# An antibody Fv against bacterial MsrB

The binder covers a surface of the bacterial peptide methionine sulfoxide reductase MsrB where several loops meet a few strands. Exposed aromatic rings lie among prolines, cysteines and charged side chains, offering both nonpolar packing and polar partners. Structures and binding outcomes here all come from a predictive model, and none is a laboratory measurement.

Target sequence: MTTPIEKTDAEWKALLAEKGAEPAAFEVTRHAATERPFTGKYEAHWDDGTYHCICCGAKLFESSTKFDAGCGWPSFSQEAVPGAIRNIVDRSHGMVRTENVCANCGAHLGHVFPDGPTETGLRYCMNSASLDFKKK

Starting Fv: VH: EVQLQESGPGLVKPSETLSLTCTVSGFSLSSSIISWVRQPPGKGLEWLGVMHHLDIANYNSVFKSRLTISKDNSKNQVSLKLSSVTAADTAVYYCARQSITKVGLAYWGQGTLVTVSS VL: DIVLTQSPDSLAVSLGERATINCRASESVGSENHNRLHWFQQKPGQPPKLLIYRASNRDSGIPDRFSGSGSRTDFTLTISSLQAEDVAVYYCHQNSKASFTFGGGTKVEIK

Structure prediction before any mutation:
Amino acid sequence: MTTPIEKTDAEWKALLAEKGAEPAAFEVTRHAATERPFTGKYEAHWDDGTYHCICCGAKLFESSTKFDAGCGWPSFSQEAVPGAIRNIVDRSHGMVRTENVCANCGAHLGHVFPDGPTETGLRYCMNSASLDFKKK
Amino acid sequence: EVQLQESGPGLVKPSETLSLTCTVSGFSLSSSIISWVRQPPGKGLEWLGVMHHLDIANYNSVFKSRLTISKDNSKNQVSLKLSSVTAADTAVYYCARQSITKVGLAYWGQGTLVTVSS
Amino acid sequence: DIVLTQSPDSLAVSLGERATINCRASESVGSENHNRLHWFQQKPGQPPKLLIYRASNRDSGIPDRFSGSGSRTDFTLTISSLQAEDVAVYYCHQNSKASFTFGGGTKVEIK
Repeated sequence: MTTPIEKTDAEWKALLAEKGAEPAAFEVTRHAATERPFTGKYEAHWDDGTYHCICCGAKLFESSTKFDAGCGWPSFSQEAVPGAIRNIVDRSHGMVRTENVCANCGAHLGHVFPDGPTETGLRYCMNSASLDFKKK
Repeated sequence: EVQLQESGPGLVKPSETLSLTCTVSGFSLSSSIISWVRQPPGKGLEWLGVMHHLDIANYNSVFKSRLTISKDNSKNQVSLKLSSVTAADTAVYYCARQSITKVGLAYWGQGTLVTVSS
Repeated sequence: DIVLTQSPDSLAVSLGERATINCRASESVGSENHNRLHWFQQKPGQPPKLLIYRASNRDSGIPDRFSGSGSRTDFTLTISSLQAEDVAVYYCHQNSKASFTFGGGTKVEIK
């Protein structure tokens, strides 16, 4: 098992600025902020390719598992690499949900729900600000 | 079985606040997307707003200054408040759940009539 | 806001004939394969009923005579052979961008 990458907030801010990440990326990935629905650049994005953690570059999802849930955030049925995403129980906001973080660097990604339409039964509802798309 | 049921007072006085509750069952509210839609008598459907999961709401721009949508996951309830009502706010009010697979509003409550009258 | 303009406002069609309802969006409601434009049927005293989702997919239990087509801004609902039970008001709806919107409705009657 690998130990997650750790950096200070200042180091993460500098890295994200160097990568040209959108302004919300730091607060979303490091402080679990949620982007507003229908505002993220990948919500209605359907190009073929792969989605990576904006912080550390770890491969998280393939476009082939992206589906239209119409929820205002990009949705995926399956992680691209087993174990790339770590699940945490989230009891905030008066509800119980499963938070997803990047296993490699701890970046907040979004939430997974057991109501997905595919054989996995899963809906990974992800913040676009946590993702970096690489066209195939 | 997916069910949605609207409830609240059927009569509201002008200038007061209309308050409605949508009680849900047969699905997890925390992962769901619930819209409020109304229909004035003899007129078309008007979308009022949506409660997304993660406690974020979006509102019809016409109603945004008067409208609040909130939810209470422990009670399986989504609430609508519309302030400063007039007779133009007389309508049947529906709550509806968006389907994950269809994306459309596949599940509707029966609706509740609210009349604004002195 | 995306304005949905339905035409016609009302339509009278003989039993067994084709009924065609148009919905034009003021801006795109999706891409070629991912349109968030839906069609509803509403009969008096009832909530709306989903007919067609994502432009062209019939909901469960909807007869084959109902079909949807179009993309981006121009959409059509077709009833290939009108039945007596199809007398209703039909609405298009988009949930591609918040604020979501409905079209004004099209009343379909037997001629």

Residues are numbered sequentially along each chain, not by an antibody scheme. Each mutant is built on the incumbent, the best design so far, and compared with it.

## The target's Gly70 to Trp73 loop

Heavy-chain Gln98Met is tried with light-chain Phe100Tyr, and predicted binding drops sharply. In the incumbent, Gln98 hydrogen-bonds to the backbone of target Gly70, and Phe100 rests against target Phe38. Methionine cannot donate that bond, and tyrosine brings a hydroxyl to a nonpolar contact. Either could be costly, but the model cannot place this mutant reliably, so its contacts are unknown.

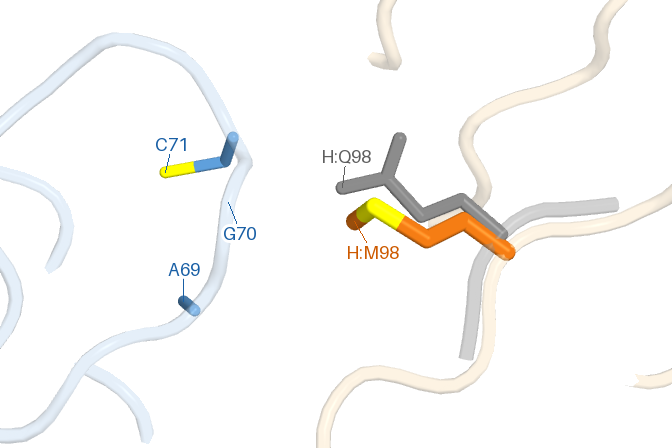
Heavy-chain Gln98Met near target Ala69, Gly70 and Cys71, with the old side chain gray, the new one orange and target residues blue. Only one of the repeated predictions is pictured each time, with dashes for its possible hydrogen bonds; the text follows the consensus of the predictions, so the two can differ.

Heavy-chain His53Ile plus Thr101Phe versus the incumbent: a large predicted advantage to the incumbent. His53 lies against target Cys71, Trp73, Phe113 and Cys125, whereas isoleucine only grazes Trp73. Phe101 meets target Pro117 just as threonine does. Heavy-chain Ser30 and Ser31 also lose their hold on target Met95, Phe113 and Arg123. A flat ring probably suits this aromatic and sulfur-rich pocket better than a branched chain, though the edits are not separated.

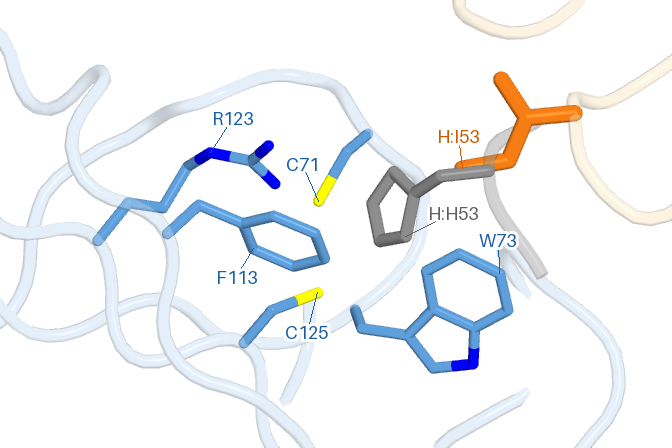
Heavy-chain His53Ile among target Cys71, Trp73, Phe113, Arg123 and Cys125.

## CDR-H1 and the target's Met95 and Phe113

The mutant with heavy-chain Ser30Asn and light-chain Asn35Thr is a keeper, predicted to bind better. Ser30 touches only target Met95. The longer asparagine keeps that contact, packs against target Arg97, and hydrogen-bonds to both Arg97 and the backbone of target Val96. Light-chain position 35 makes no stable contact in either form, so the new amide is the likelier source of the gain. Both edits carry forward.

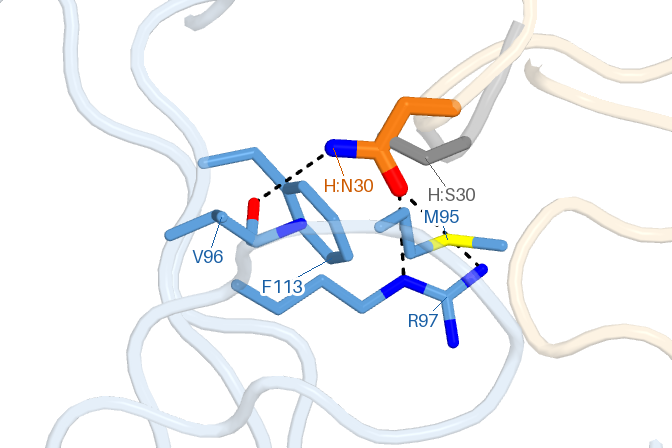
Heavy-chain Ser30Asn beside target Met95, Val96, Arg97 and Phe113.

Heavy-chain Ser31Val with light-chain Asn95Phe is set against the new incumbent, and its computed binding is inferior. Ser31 packs against target Phe113 and hydrogen-bonds to target Asp115 and, through its backbone, Arg123. Valine retains only the packing, and heavy-chain His53 slips off target Cys125. Light-chain Phe95 merely brushes target Phe38, as asparagine does, and Gly70. The pair seems to surrender polar contacts for little new packing.

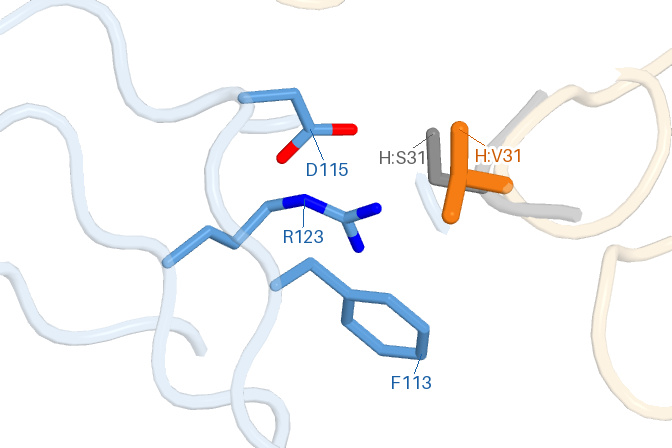
Heavy-chain Ser31Val near target Phe113, Asp115 and Arg123.

## CDR-H2 and the target's Pro37 and Trp73

Heavy-chain Leu54Phe together with Thr101Phe compromises predicted affinity. Phe54 keeps leucine's contacts with target Trp73, Arg97 and His111 and adds Thr34 and Phe113, while Phe101 firms up a faint contact with target Pro117. However, heavy-chain Ser31 and His52 lose their hydrogen bonds to target Asp115 and Cys71, and His53 leaves Cys125. The added bulk may displace neighbors that already fit.

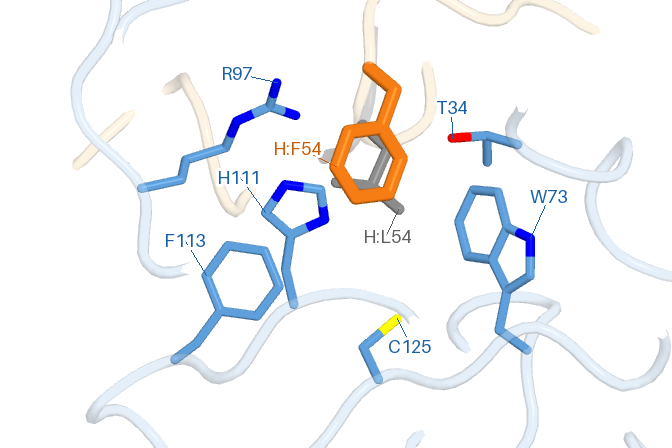
Heavy-chain Leu54Phe among target Thr34, Trp73, Arg97, His111 and Phe113.

With heavy-chain Ile56Leu and Asn58Ile, binding falls steeply, per the model. Leu56 keeps target Pro37 and Trp73 but loses Thr34. Ile58 trades asparagine's hydrogen bond to target Arg36 for packing against Pro37 and Phe38, and the backbone bond from heavy-chain Ala57 to Arg36 goes too. Heavy-chain His52 gains packing on target Cys71, yet nonpolar contact apparently cannot replace the bonds to Arg36.

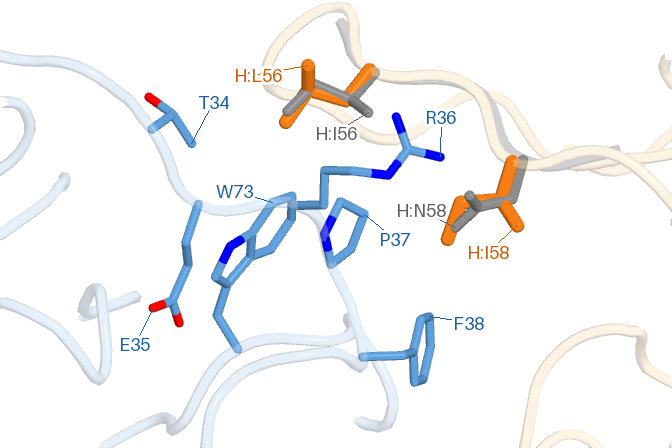
Heavy-chain Ile56Leu and Asn58Ile along target Thr34, Arg36, Pro37, Phe38 and Trp73.

Between the incumbent and heavy-chain Asp55Ser plus Ile56Thr, the predicted advantage goes to the incumbent. Asp55 packs against target His93 and forms a salt bridge with target Arg97, while neutral serine only skims His93 and Met95. The smaller Thr56 holds target Pro37 but lets go of Thr34 and Trp73. Heavy-chain Ser31 and Asn58 also lose their bonds to target Asp115 and Arg36. Lost charge pairing and thinner packing could both contribute.

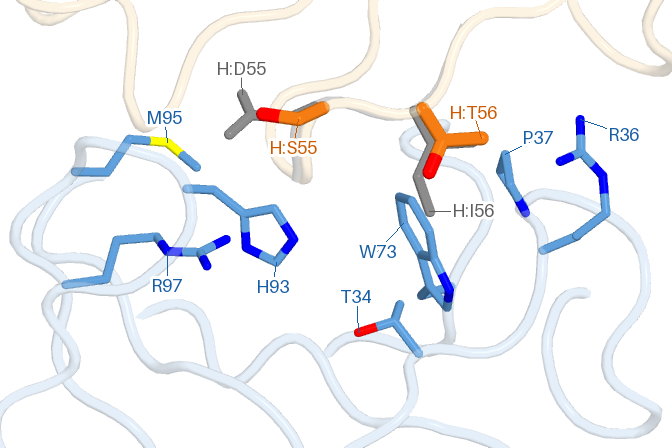
Heavy-chain Asp55Ser and Ile56Thr near target Thr34, Pro37, Trp73, His93 and Arg97.

## CDR-L3 and the target's Phe38

The light-chain Lys97Arg and Ser99Glu mutant is expected to bind better and becomes the incumbent. Neither original residue has a stable target contact. Arg97 of the light chain just reaches target Phe38, and Glu99 still has no steady partner. Heavy-chain Ser31 and His53 even lose target Asp115 and Cys125, so those two contacts look dispensable. The contacts do not explain this gain.

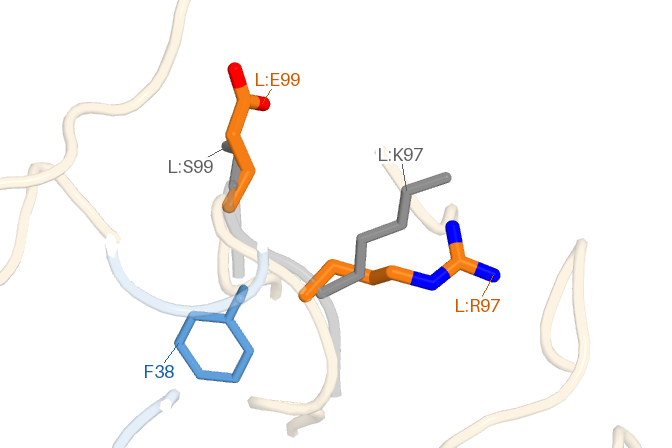
Light-chain Lys97Arg and Ser99Glu near target Phe38.

## The patch around the target's Trp73 and His111

Heavy-chain Leu54Asp with Ile56Thr proves inferior to the incumbent in modelled binding. Asp54 touches target Trp73 but gives up leucine's contact with His111, and Thr56 again keeps only Pro37. Heavy-chain Asn58 loses its bond to target Arg36, while heavy-chain Val103 and light-chain His34 lose target Gly70 and Asp68, respectively. A carboxylate beside the tryptophan probably pays for shedding water without finding a charged partner.

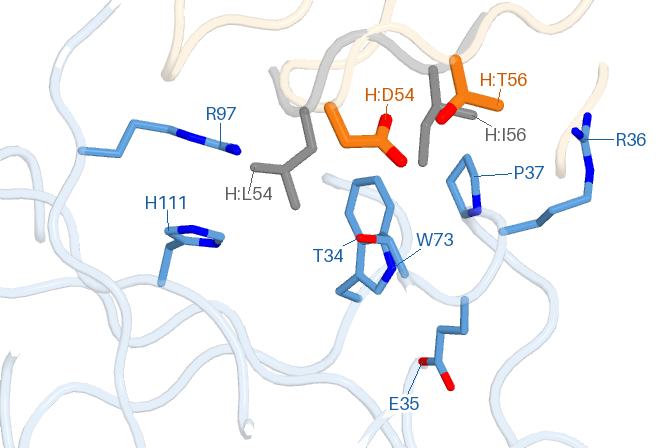
Heavy-chain Leu54Asp and Ile56Thr near target Thr34, Pro37, Trp73 and His111.

Heavy-chain Leu54Ile and Ile56Asn together reduce predicted affinity. Ile54 leaves target Trp73 and His111 and only grazes Met95, while polar Asn56 retains just Pro37. Heavy-chain Asn30 and Val103 also stop packing against target Arg97 and Gly70. Since isoleucine is as nonpolar as leucine, shape may matter at heavy-chain 54, although every replacement there comes with a second edit.

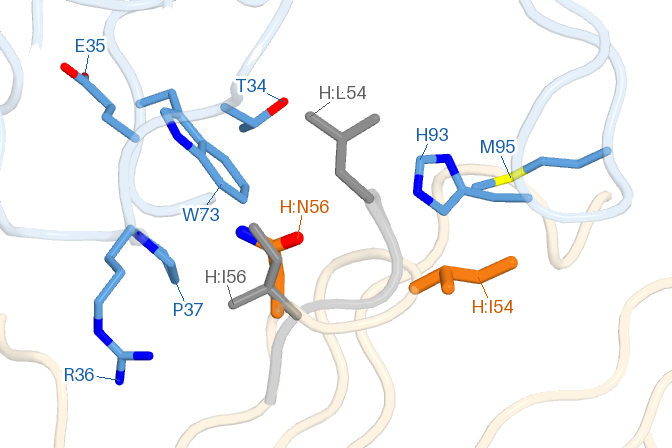
Heavy-chain Leu54Ile and Ile56Asn near target Thr34, Pro37, Trp73 and Met95.

## The charged residues of the site

Heavy-chain Ala57Trp is tried with light-chain Arg36Tyr, and modelled binding drops sharply. In the incumbent, Ala57 bonds through its backbone to target Arg36, and light-chain Arg36 forms salt bridges with target Glu43 and Asp68. Tyrosine cannot balance those acids, and tryptophan may crowd the heavy-chain loop. No dependable pose emerges, so both explanations are tentative.

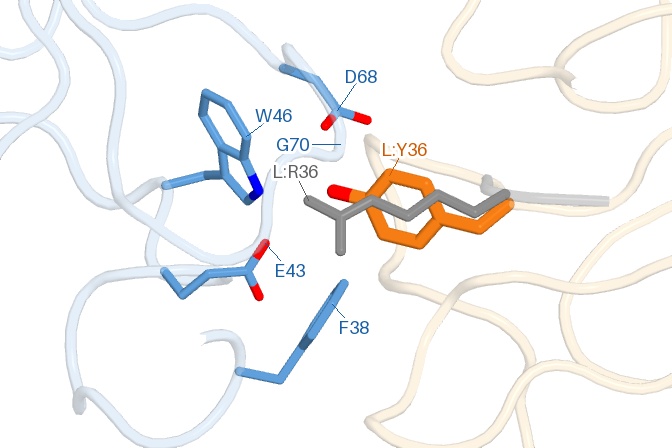
Light-chain Arg36Tyr, laid onto the incumbent's pose, near target Glu43, Trp46 and Asp68.

Heavy-chain Asn30Ser plus Ile100Asp versus the incumbent: the prediction strongly favors the incumbent. The first edit removes the amide that lies against target Met95 and Arg97. The second replaces nonpolar packing on target Arg123 with a negative charge, which might pair with that arginine but could also repel nearby target Asp115. The mutant's placement is too uncertain to tell. Because the starting design tolerates Ser30, the aspartate is the stronger suspect.

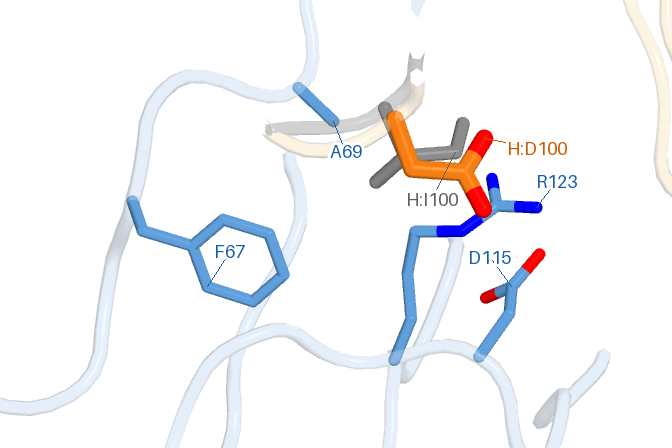
Heavy-chain Ile100Asp, laid onto the incumbent's pose, near target Phe67, Ala69, Asp115 and Arg123.

The heavy-chain Ile56Thr and Ile100Tyr mutant brings no clear predicted gain or loss, and the incumbent stays. Thr56 once more sheds target Thr34 and Trp73. Tyr100 keeps isoleucine's packing on target Arg123, adds a hydrogen bond to it, and reaches Ala69 and Asp115. Heavy-chain His53 gains Arg123 and Ser31 regains Asp115, though Val103 loses Ala69. Tyrosine may be offsetting a cost from threonine, or both edits may matter little.

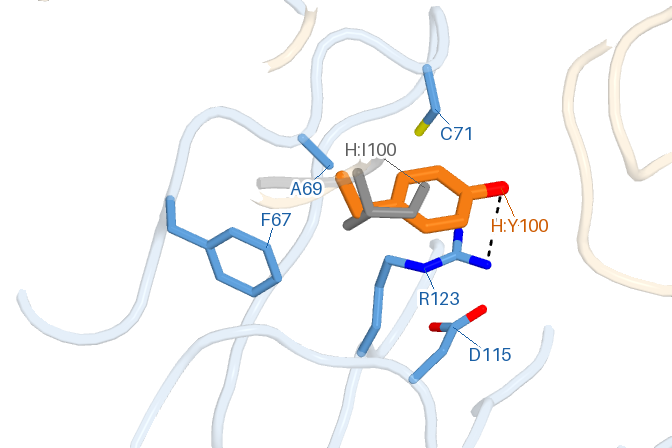
Heavy-chain Ile100Tyr among target Phe67, Ala69, Cys71, Asp115 and Arg123.

Heavy-chain Ser31Asn with Ile56Phe is set against the incumbent, and its predicted binding is superior, so both edits are kept. Asn31 stays against target Phe113 and hydrogen-bonds to Asp115, while serine's backbone bond to Arg123 disappears. Phe56 preserves isoleucine's contacts with target Thr34, Pro37 and Trp73 and extends to Arg36. A broad ring plausibly covers this patch more fully, but the two edits share the credit.

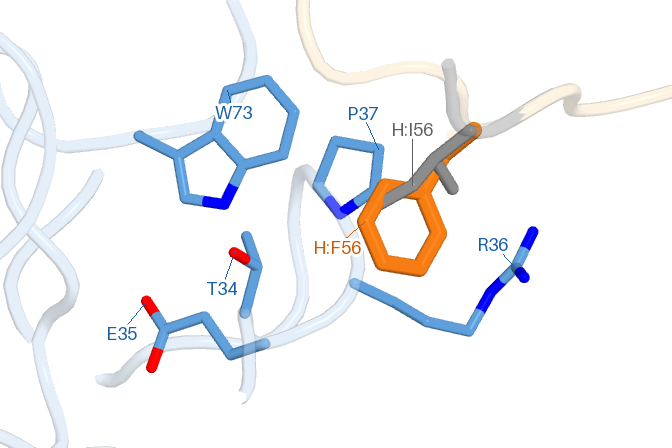
Heavy-chain Ile56Phe against target Thr34, Arg36, Pro37 and Trp73.

## The whole interface

That mutant is the best overall, with a confidently modelled interface and far better predicted binding than the start. It carries heavy-chain Ser30Asn, Ser31Asn and Ile56Phe, and light-chain Asn35Thr, Lys97Arg and Ser99Glu.

Final Fv: VH: EVQLQESGPGLVKPSETLSLTCTVSGFSLNNSIISWVRQPPGKGLEWLGVMHHLDFANYNSVFKSRLTISKDNSKNQVSLKLSSVTAADTAVYYCARQSITKVGLAYWGQGTLVTVSS VL: DIVLTQSPDSLAVSLGERATINCRASESVGSENHTRLHWFQQKPGQPPKLLIYRASNRDSGIPDRFSGSGSRTDFTLTISSLQAEDVAVYYCHQNSRAEFTFGGGTKVEIK

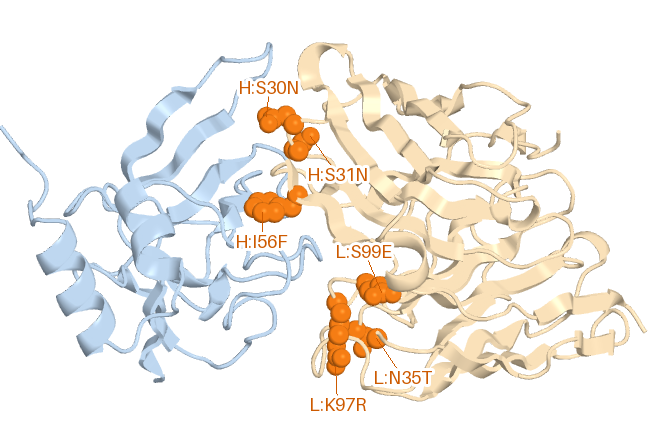
The final complex, with the target pale blue, the binder pale orange and side chains that differ from the start shown as orange spheres.

Every mutant pairs two edits, so preferences at single positions are inferences. The predictions favor a close-fitting heavy-chain core around target Trp73: histidines at 52 and 53, leucine at 54 and phenylalanine at 56. Around it they favor heavy-chain amides, with Asn30 facing target Val96 and Arg97, Asn31 facing Asp115, Asn58 facing Arg36 and Gln98 facing Gly70.

They also favor keeping heavy-chain Asp55 paired with target Arg97, light-chain Arg36 with target Glu43 and Asp68, and light-chain Phe100 against target Phe38. Heavy-chain 100 appears to accept isoleucine or tyrosine. The changes to avoid, on this computed evidence, are nonpolar replacements for hydrogen-bonding side chains, acids at heavy-chain 54 or 100, small polar residues at 56, and extra bulk at 54, 57 or 101.